# Reshaping a nanobody against an IrrE-like domain

The surface covered by this nanobody centred on a short helix rich in hydrophobic side chains, bordered by polar loops and a few acidic residues. It belongs to an IrrE N-terminal-like domain-containing protein from *Marinobacterium lacunae*. All structures and binding effects described here were computed, not measured.

Target sequence: MEDLCQGAASALRFLEGYGVKPTRIIDIDIVDRVSEHYGNKALGSYDLENSRILLMSMQDMTEKLAVSTLYGQAFDRIHYRSVVAHEVAHALFHQNSPNARLTNAAQEYLAYVTQLAVLPADRRQQIVEHAGVAGWESGDSISEIYMVMAPEQFAVKSYLHFTGMNDPSAFVKVLLNIKWFYVYVP

Starting nanobody: QVQLQESGGGLVQAGGSLRLTCALSERTIDKYDLGWFRQPPGKEREFVASLDSSGVRTHYTDSVKGRFTISRDNAENTLYLQMNSLKTEDTAVYYCAAVRFLDPNRRPYKPYWGQGTQVTVSS

Predicted structure:
């Protein structure tokens, strides 16, 4: 309960700075497992049909999925709260998007940026150094297969791209609208 | 379930060229977003290049832009990576990858990896 509230509050504070606000209650259901469509190690998801976050407890992630590390660091309450923030970002993305049809890359970009942004600065700096990747050159270079096959590196590239922009608020508006198809531009 | 088999790796001098091939077990290559990844010695697997299911949009990691070209041949059901001007830093095991996304939300299916092919670039 406390970790859920702290993770959610941190995501809300971060995203409010970019004009992304809740339009209704954010529902979090603690579940024994998340859909196999994301693989056996999926820690949470956003259920579009029922407009709710599905999330495993930290205990179940550790005991049932044997999660011991995230981003090359020991999996602890700080990282659990960042996973909560990631899923809250999905909920907020859907509440603020004018379209029902959303790309996976746009959703995950914002969720990963949020997840890394809410970490303590020293944790985040170590994650960035460990990944050893540069940010995306532009929104056009964001790759869905990269996201699926190398999600932790995708997260770091997205964070570096976002924080390196002159106007990240404008980019958030692009992500919320499908008119800017980053994975479809040559 | 699709299976991916890489070939074309080997030992090559710096400045040389290699062409990697990835054969898909099913005649469905145009249904997949495709990619090449590599794992250098002592490092984590890293992205090299991708080609979307339309066959038009490509992405490359900065270190290979202008030297590597990803392409596919639908008739042969095969993905390629043309590697020119090879450097010792390109030494790695190269993996092909395939992901199918479901409309309308482009949710991914379980990704498929090849077994890998070794590329060694000597100075």
């Amino acid at each position: 309960m406390e970790d859920l509230c702290q993770g959610a509050a941190s995501a809300l504070r971060f995203l409010e700075g970019y004009g992304v606000k809740p339009t209704r209650i954010i529902d979090i259901d603690i579940v024994d497992r998340v859909s196999e469509h994301y693989g056996n190690k999926a820690l949470g998801s956003y259920d579009l049909e029922n407009s709710r976050i599905l999330l495993m407890s930290m205990q179940d992630m550790t005991e049932k999925l044997a999660v011991s590390t995230l981003y090359g660091q020991a999996f602890d309450r700080i990282h659990y709260r960042s996973v909560v923030a990631h899923e809250v970002a999905h909920a907020l993305f859907h509440q603020n998007s004018p379209n029902a049809r959303l790309t996976n890359a746009a959703q995950e970009y914002l969720a990963y940026v949020t997840q890394l942004a809410v970490l303590p600065a020293d944790r985040r700096q170590q994650i960035v150094e460990h990944a050893g990747v540069a940010g995306w050159e532009s929104g056009d270079s964001i790759s869905e297969i990269y996201m699926v096959m190398a999600p932790e590196q995708f997260a770091v590239k997205s964070y570096l791209h976002f924080t390196g922009m002159n106007d990240p608020s404008a980019f958030v508006k692009v992500l919320l609208n499908i008119k800017w198809f980053y994975v479809y531009v040559p | 379930q699709v299976q991916l088999q890489e070939s074309g790796g080997g030992l090559v001098q710096a400045g040389g060229s290699l062409r990697l091939t990835c054969a898909l077990s099913e005649r469905t290559i145009d249904k997949y977003d495709l990619g090449w990844f590599r794992q250098p010695p002592g490092k984590e697997r890293e992205f090299v290049a991708s080609l979307d299911s339309s066959g038009v949009r490509t992405h490359y990691t900065d270190s290979v832009k202008g030297r590597f070209t990803i392409s596919r041949d639908n008739a042969e059901n095969t993905l390629y990576l043309q590697m020119n001007s090879l450097k010792t830093e390109d030494t790695a095991v190269y993996y092909c990858a395939a992901v199918r996304f479901l409309d309308p939300n482009r949710r991914p299916y379980k990704p498929y990896w090849g077994q890998g092919t070794q590329v060694t670039v000597s100075s």

Numbering runs sequentially along each chain, without an antibody scheme. Initially, the nanobody's CDR3 loop and framework lay against target Ile145, Tyr146, Val148 and Met149. Each candidate was made from, and compared with, the best design so far, called the incumbent. Changes always refer to the nanobody.

## Candidate 1

With p.Ser50Gly in CDR2 and p.Tyr112Ser in CDR3, predicted binding was greatly reduced. Ser50 had grazed target Ser143 and Ile145, and Tyr112 had grazed target Met149. The candidate could not be placed reliably, which such light contacts do not explain.

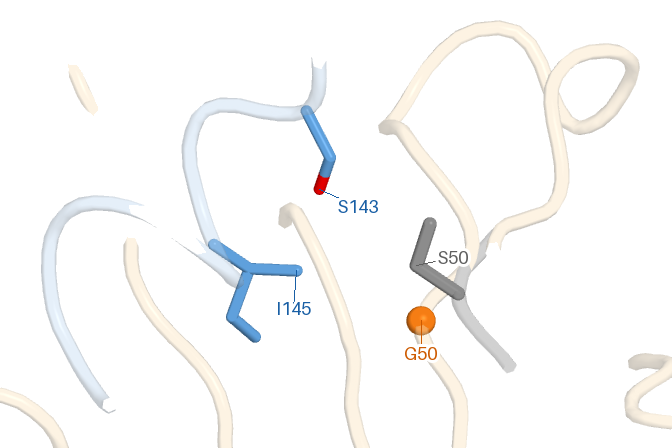
p.Ser50Gly beside target Ser143 and Ile145, with the old side chain gray, the new one orange and target residues blue. Dashes in these pictures mark polar contacts in a single prediction; the description keeps to bonds found in a majority of the models.

## Candidate 2

Predicted affinity fell with p.Asp52Phe in CDR2 and p.Asn105Leu in CDR3. Asp52 had no stable partner, while Asn105 brushed target Leu48, Leu102 and Asn104. Both changes put hydrophobic groups at polar positions, but no dependable pose emerged to reveal the cause.

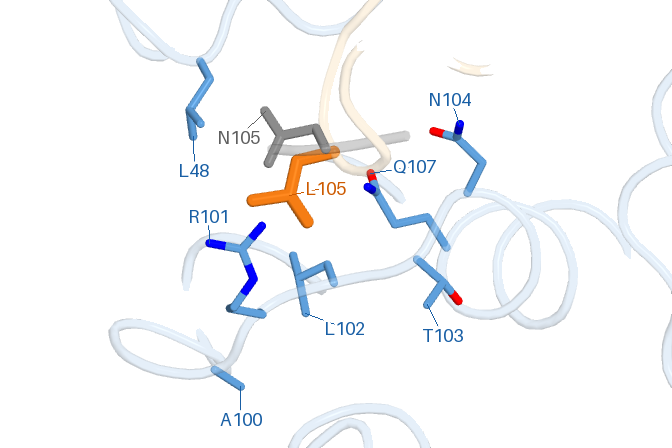
p.Asn105Leu near target Leu48, Leu102 and Asn104.

## Candidate 3

The CDR3 changes p.Pro108Glu and p.Pro111Gly improved predicted binding. Pro108 had rested on target Val148, whereas Glu108 lay against target His37. Gly111 gave up most of proline's contact with target Val148 and Met149.

Nearby, the nanobody's Tyr109 took over at target Val148, its Leu102 reached target His37, and its Arg107 hydrogen-bonded to target Gln107. Removing two rigid prolines probably let the loop resettle. This pair became the incumbent.

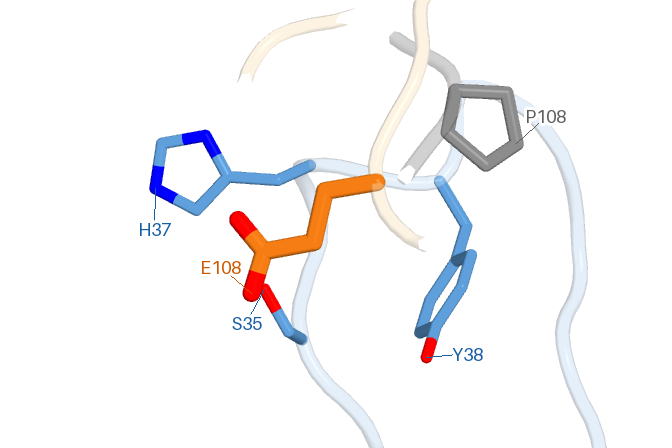
p.Pro108Glu near target Ser35, His37 and Tyr38, with the old binder overlaid on the new pose.

## Candidate 4

Combining p.Arg57Ile in CDR2 with p.Arg107Tyr in CDR3 left predicted binding essentially unchanged. Ile57 lost arginine's contact with target Phe181. Tyr107 kept a hydrogen bond to target Gln107, added one to target His94 and lay against both, but packing on target His37 disappeared. Gains and losses may have cancelled, and the incumbent stayed.

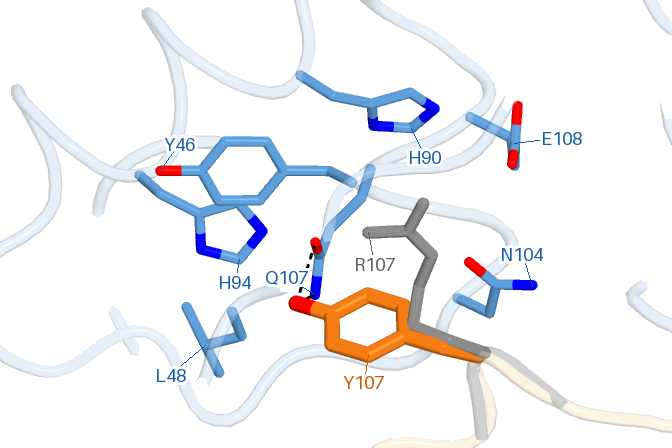
p.Arg107Tyr among target His90, His94 and Gln107.

## Candidate 5

Together, p.Pro104Asp and p.Gly111Val in CDR3 were predicted to weaken binding. Neither residue at 104 held a steady contact. Val111 pressed on target Met149, which glycine had only skimmed, but the loop lost its Leu102 contact with target His37 and its Arg107 bond to target Gln107. Branched valine or the loss of proline may have disturbed the loop's shape.

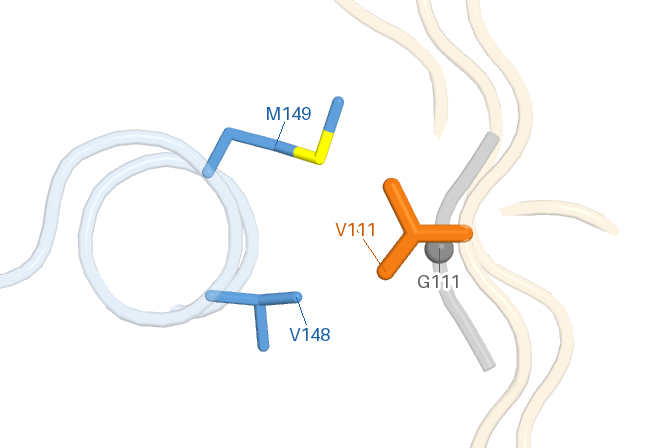
p.Gly111Val beside target Val148 and Met149.

## Candidate 6

Predicted affinity fell sharply with p.Gly35Met in CDR1 plus p.Arg106Tyr and p.Lys110His in CDR3. Arg106 had formed a salt bridge with target Glu144 and a backbone hydrogen bond to target Asn104. Gly35 had sat at the edge of target Ile145, and Lys110 near target His37. Methionine may have been too bulky, but without a trustworthy pose the three changes could not be separated.

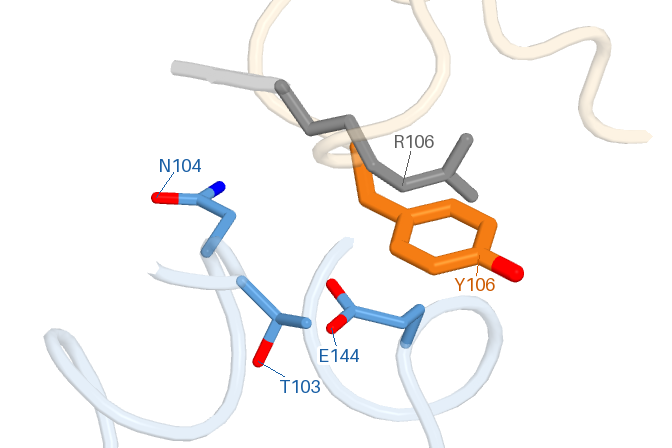
p.Arg106Tyr near target Thr103, Asn104 and Glu144.

## Candidate 7

The CDR2 changes p.Ser53Ala and p.Val56Ile, with p.Glu108Ile in CDR3, made little difference to predicted binding. Positions 53 and 56 had no consistent partners before or after. Ile108 met target His37 more lightly than glutamate had, while Tyr109 replaced the nanobody's Leu102 against that histidine. Glutamate's charge therefore seemed dispensable here. The incumbent remained.

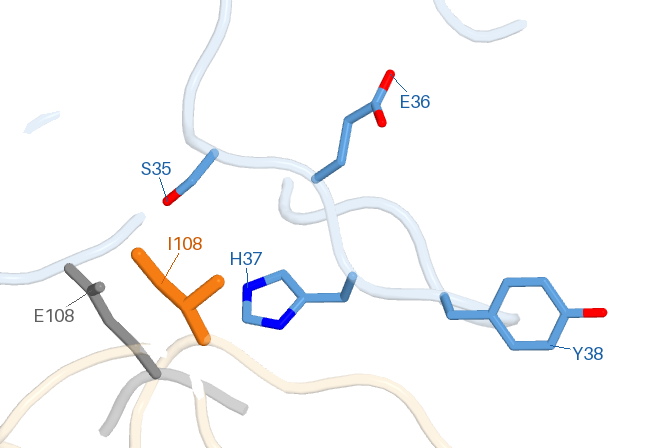
p.Glu108Ile beside target His37 and Tyr38.

## Candidate 8

Adding two aromatics to CDR3, p.Ala97Trp and p.Arg107Phe, reduced predicted binding. Trp97 kept alanine's contact with target Met149 and reached target Ile145, which the nanobody's Val99 stopped touching. Phe107 lay against target His90 and Gln107 but could not supply arginine's hydrogen bond. Crowding at the helix or a nonpolar ring among polar groups could account for the result.

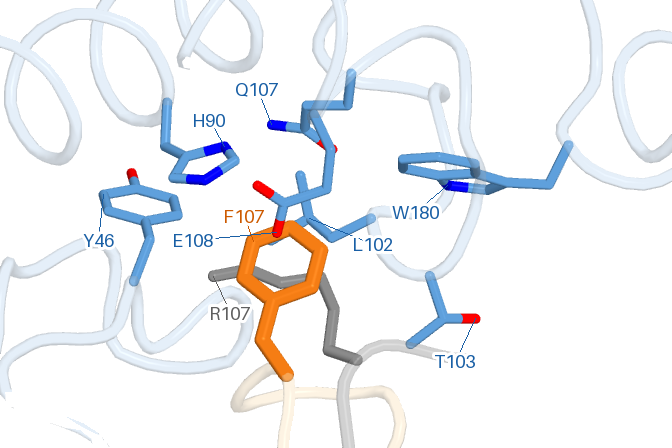
p.Arg107Phe near target His90, Gln107 and Glu108.

## Candidate 9

Predicted affinity rose with p.Arg106Tyr and p.Gly111Ala in CDR3. Tyr106 exchanged arginine's bonds to target Glu144 and Asn104 for packing against target Leu48. Ala111 sat more firmly on target Met149 than glycine had, plausibly with less bulk to accommodate than valine.

The nanobody's Arg107 left target Gln107 for a salt bridge with target Glu87, and its Phe101 gained contact with target Asn104. Both changes were kept, showing that tyrosine at 106 need not cause the loss seen in candidate 6.

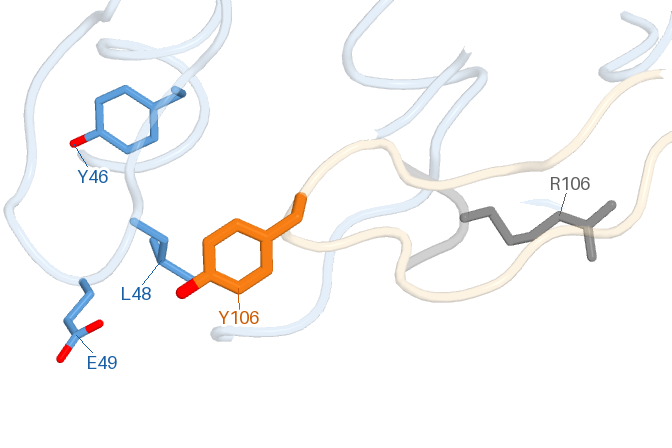
p.Arg106Tyr near target Tyr46, Leu48 and Glu49, with the old binder overlaid on the new pose.

## Candidate 10

The combination of p.Ser50Gly in CDR2 with p.Arg107Lys and p.Lys110Asp in CDR3 was predicted to strengthen binding. Gly50 surrendered a hydrogen bond to target Ser143. Arg107 had engaged target Glu87, His90 and Glu108, whereas Lys107 leaned on target Ser45 and bonded through its backbone to target Asn40.

Asp110 hydrogen-bonded to the backbone of target Tyr38, where lysine had lacked a partner, and the nanobody's Ala111 formed a backbone-to-backbone bond with the same tyrosine. Fastening CDR3 along this target loop may explain the gain. All three changes were carried forward, including the glycine that had accompanied a loss in candidate 1.

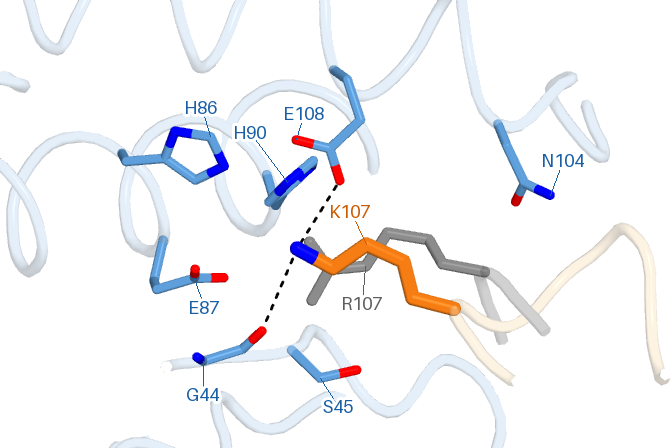
p.Arg107Lys among target Ser45, Glu87, His90 and Glu108.

## Candidate 11

With p.His59Glu in CDR2 and p.Phe101Arg in CDR3, predicted binding dropped steeply. His59 had rested on target Ser141 and Ser143, but glutamate only brushed Ser141. Arg101 hydrogen-bonded to target Asn104 while losing phenylalanine's packing on target Glu144 and Val148. CDR3's bonds to target Tyr38 and Asn40 also broke, suggesting that one or both rings had helped seat the nanobody.

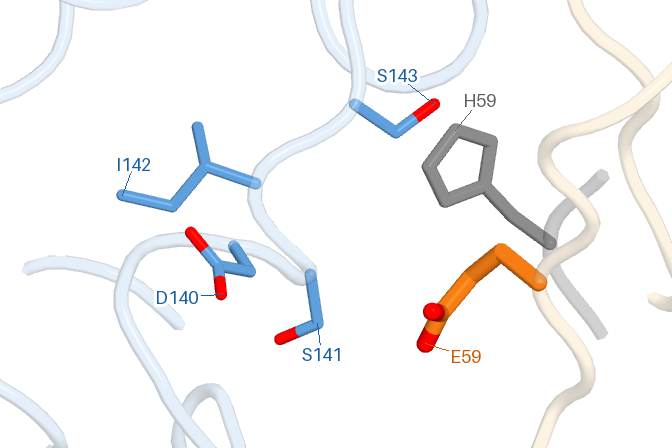
p.His59Glu beside target Asp140, Ser141 and Ser143.

## Candidate 12

Predicted binding was about the same after p.Leu34Met in CDR1 and p.Lys107Asn in CDR3. Methionine, like leucine, scarcely met target Ile145. Asn107 lost the packing on target Ser45 but preserved the bond to target Asn40, which uses the nanobody's backbone and needs no positive charge. The incumbent held.

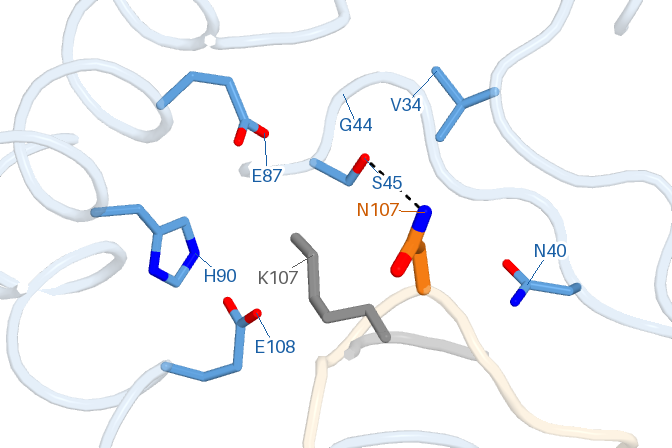
p.Lys107Asn near target Asn40, Ser45 and Glu87.

## Candidate 13

The CDR3 pair p.Phe101Asn and p.Asn105Asp was predicted to weaken binding severely. Asn101 left target Val148 and only skimmed target Asn104 and Glu144. Asp105 gained packing on target Leu48 and a salt bridge with target Arg101, where asparagine had merely grazed target Leu102.

The nanobody's Lys107 again lost its bond to target Asn40. The resemblance to candidate 11 pointed to Phe101 as a support for CDR3, although it was never changed alone.

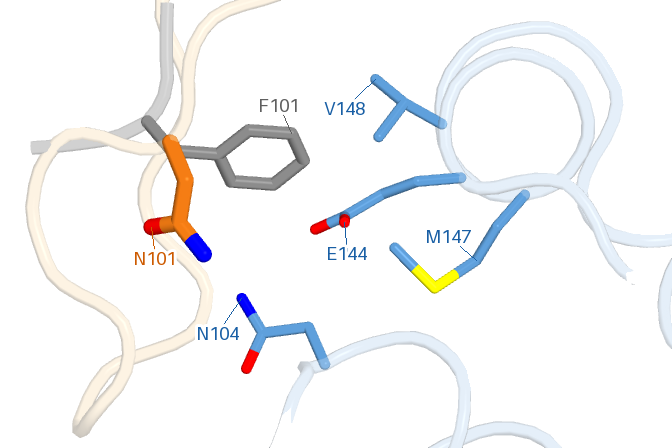
p.Phe101Asn among target Asn104, Glu144, Met147 and Val148.

## Candidate 14

Predicted binding improved with p.Asp52Glu in CDR2 and p.Tyr106Ser in CDR3. The longer Glu52 just reached target Ser141, and the nanobody's His59 gained a hydrogen bond to that serine. By now Tyr106 was only brushing target Asn104, while Ser106 bonded to it through its backbone, perhaps because a small side chain allowed a closer approach. The pair formed the new incumbent.

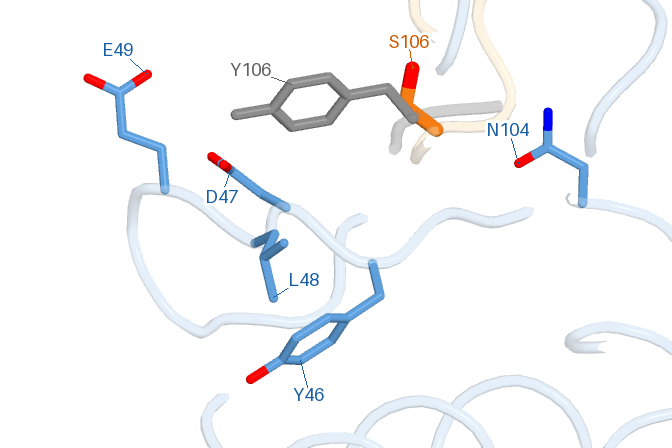
p.Tyr106Ser near target Tyr46, Leu48 and Asn104.

## Candidate 15

Predicted affinity fell with p.Gly35Asp in CDR1 and p.Asn105Ser in CDR3. Unlike glycine, Asp35 hydrogen-bonded to target Ser143 and pressed against Ile145. Position 105 moved its faint contacts from target Asn104 and Gln107 to Ser45 and Tyr46.

The pose shifted, separating framework Phe47 from target Tyr146 and framework Glu44 from target His130. As with methionine earlier, there may have been too little room for a side chain at 35.

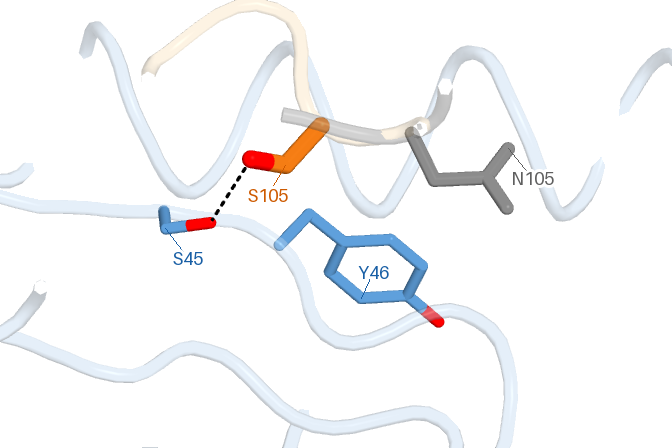
p.Asn105Ser near target Ser45 and Tyr46, with the old binder overlaid on the new pose.

## The resulting design

Candidate 14 was the best overall, with a confidently modelled interface and far better predicted binding than the start. It carried p.Ser50Gly, p.Asp52Glu, p.Arg106Ser, p.Arg107Lys, p.Pro108Glu, p.Lys110Asp and p.Pro111Ala.

Final nanobody: QVQLQESGGGLVQAGGSLRLTCALSERTIDKYDLGWFRQPPGKEREFVAGLESSGVRTHYTDSVKGRFTISRDNAENTLYLQMNSLKTEDTAVYYCAAVRFLDPNSKEYDAYWGQGTQVTVSS

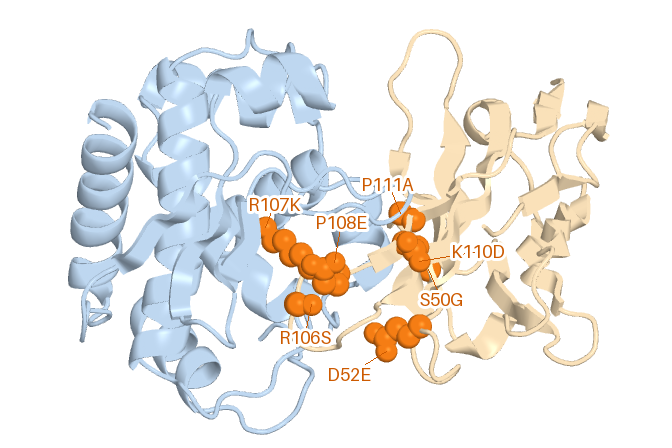
The final complex, with the target pale blue, the binder pale orange and side chains that differ from the start as orange spheres.

## What this target wants

The predictions favor hydrophobic cover for target Ile145, Tyr146, Val148 and Met149, supplied here by the nanobody's Phe37, Phe47, Ala97, Val99, Phe101 and Trp113. An aromatic ring at 101 appears especially valuable.

They also favor a CDR3 whose backbone can hydrogen-bond to target Tyr38, Asn40 and Asn104. Small residues at 106 and 111, aspartate at 110 and no proline at 108 or 111 suited that arrangement. Lys107 formed salt bridges with target Glu87 and Glu108 in the final model, although asparagine had done about as well. In CDR2, His59 offered both packing and a hydrogen bond at target Ser141.

Since changes were always tested in groups, the cautions are inferences. The predictions argue against adding a side chain at 35, enlarging 97 to tryptophan or replacing Phe101 with a polar residue. They also discourage buying a new local contact at the cost of the backbone bonds along CDR3.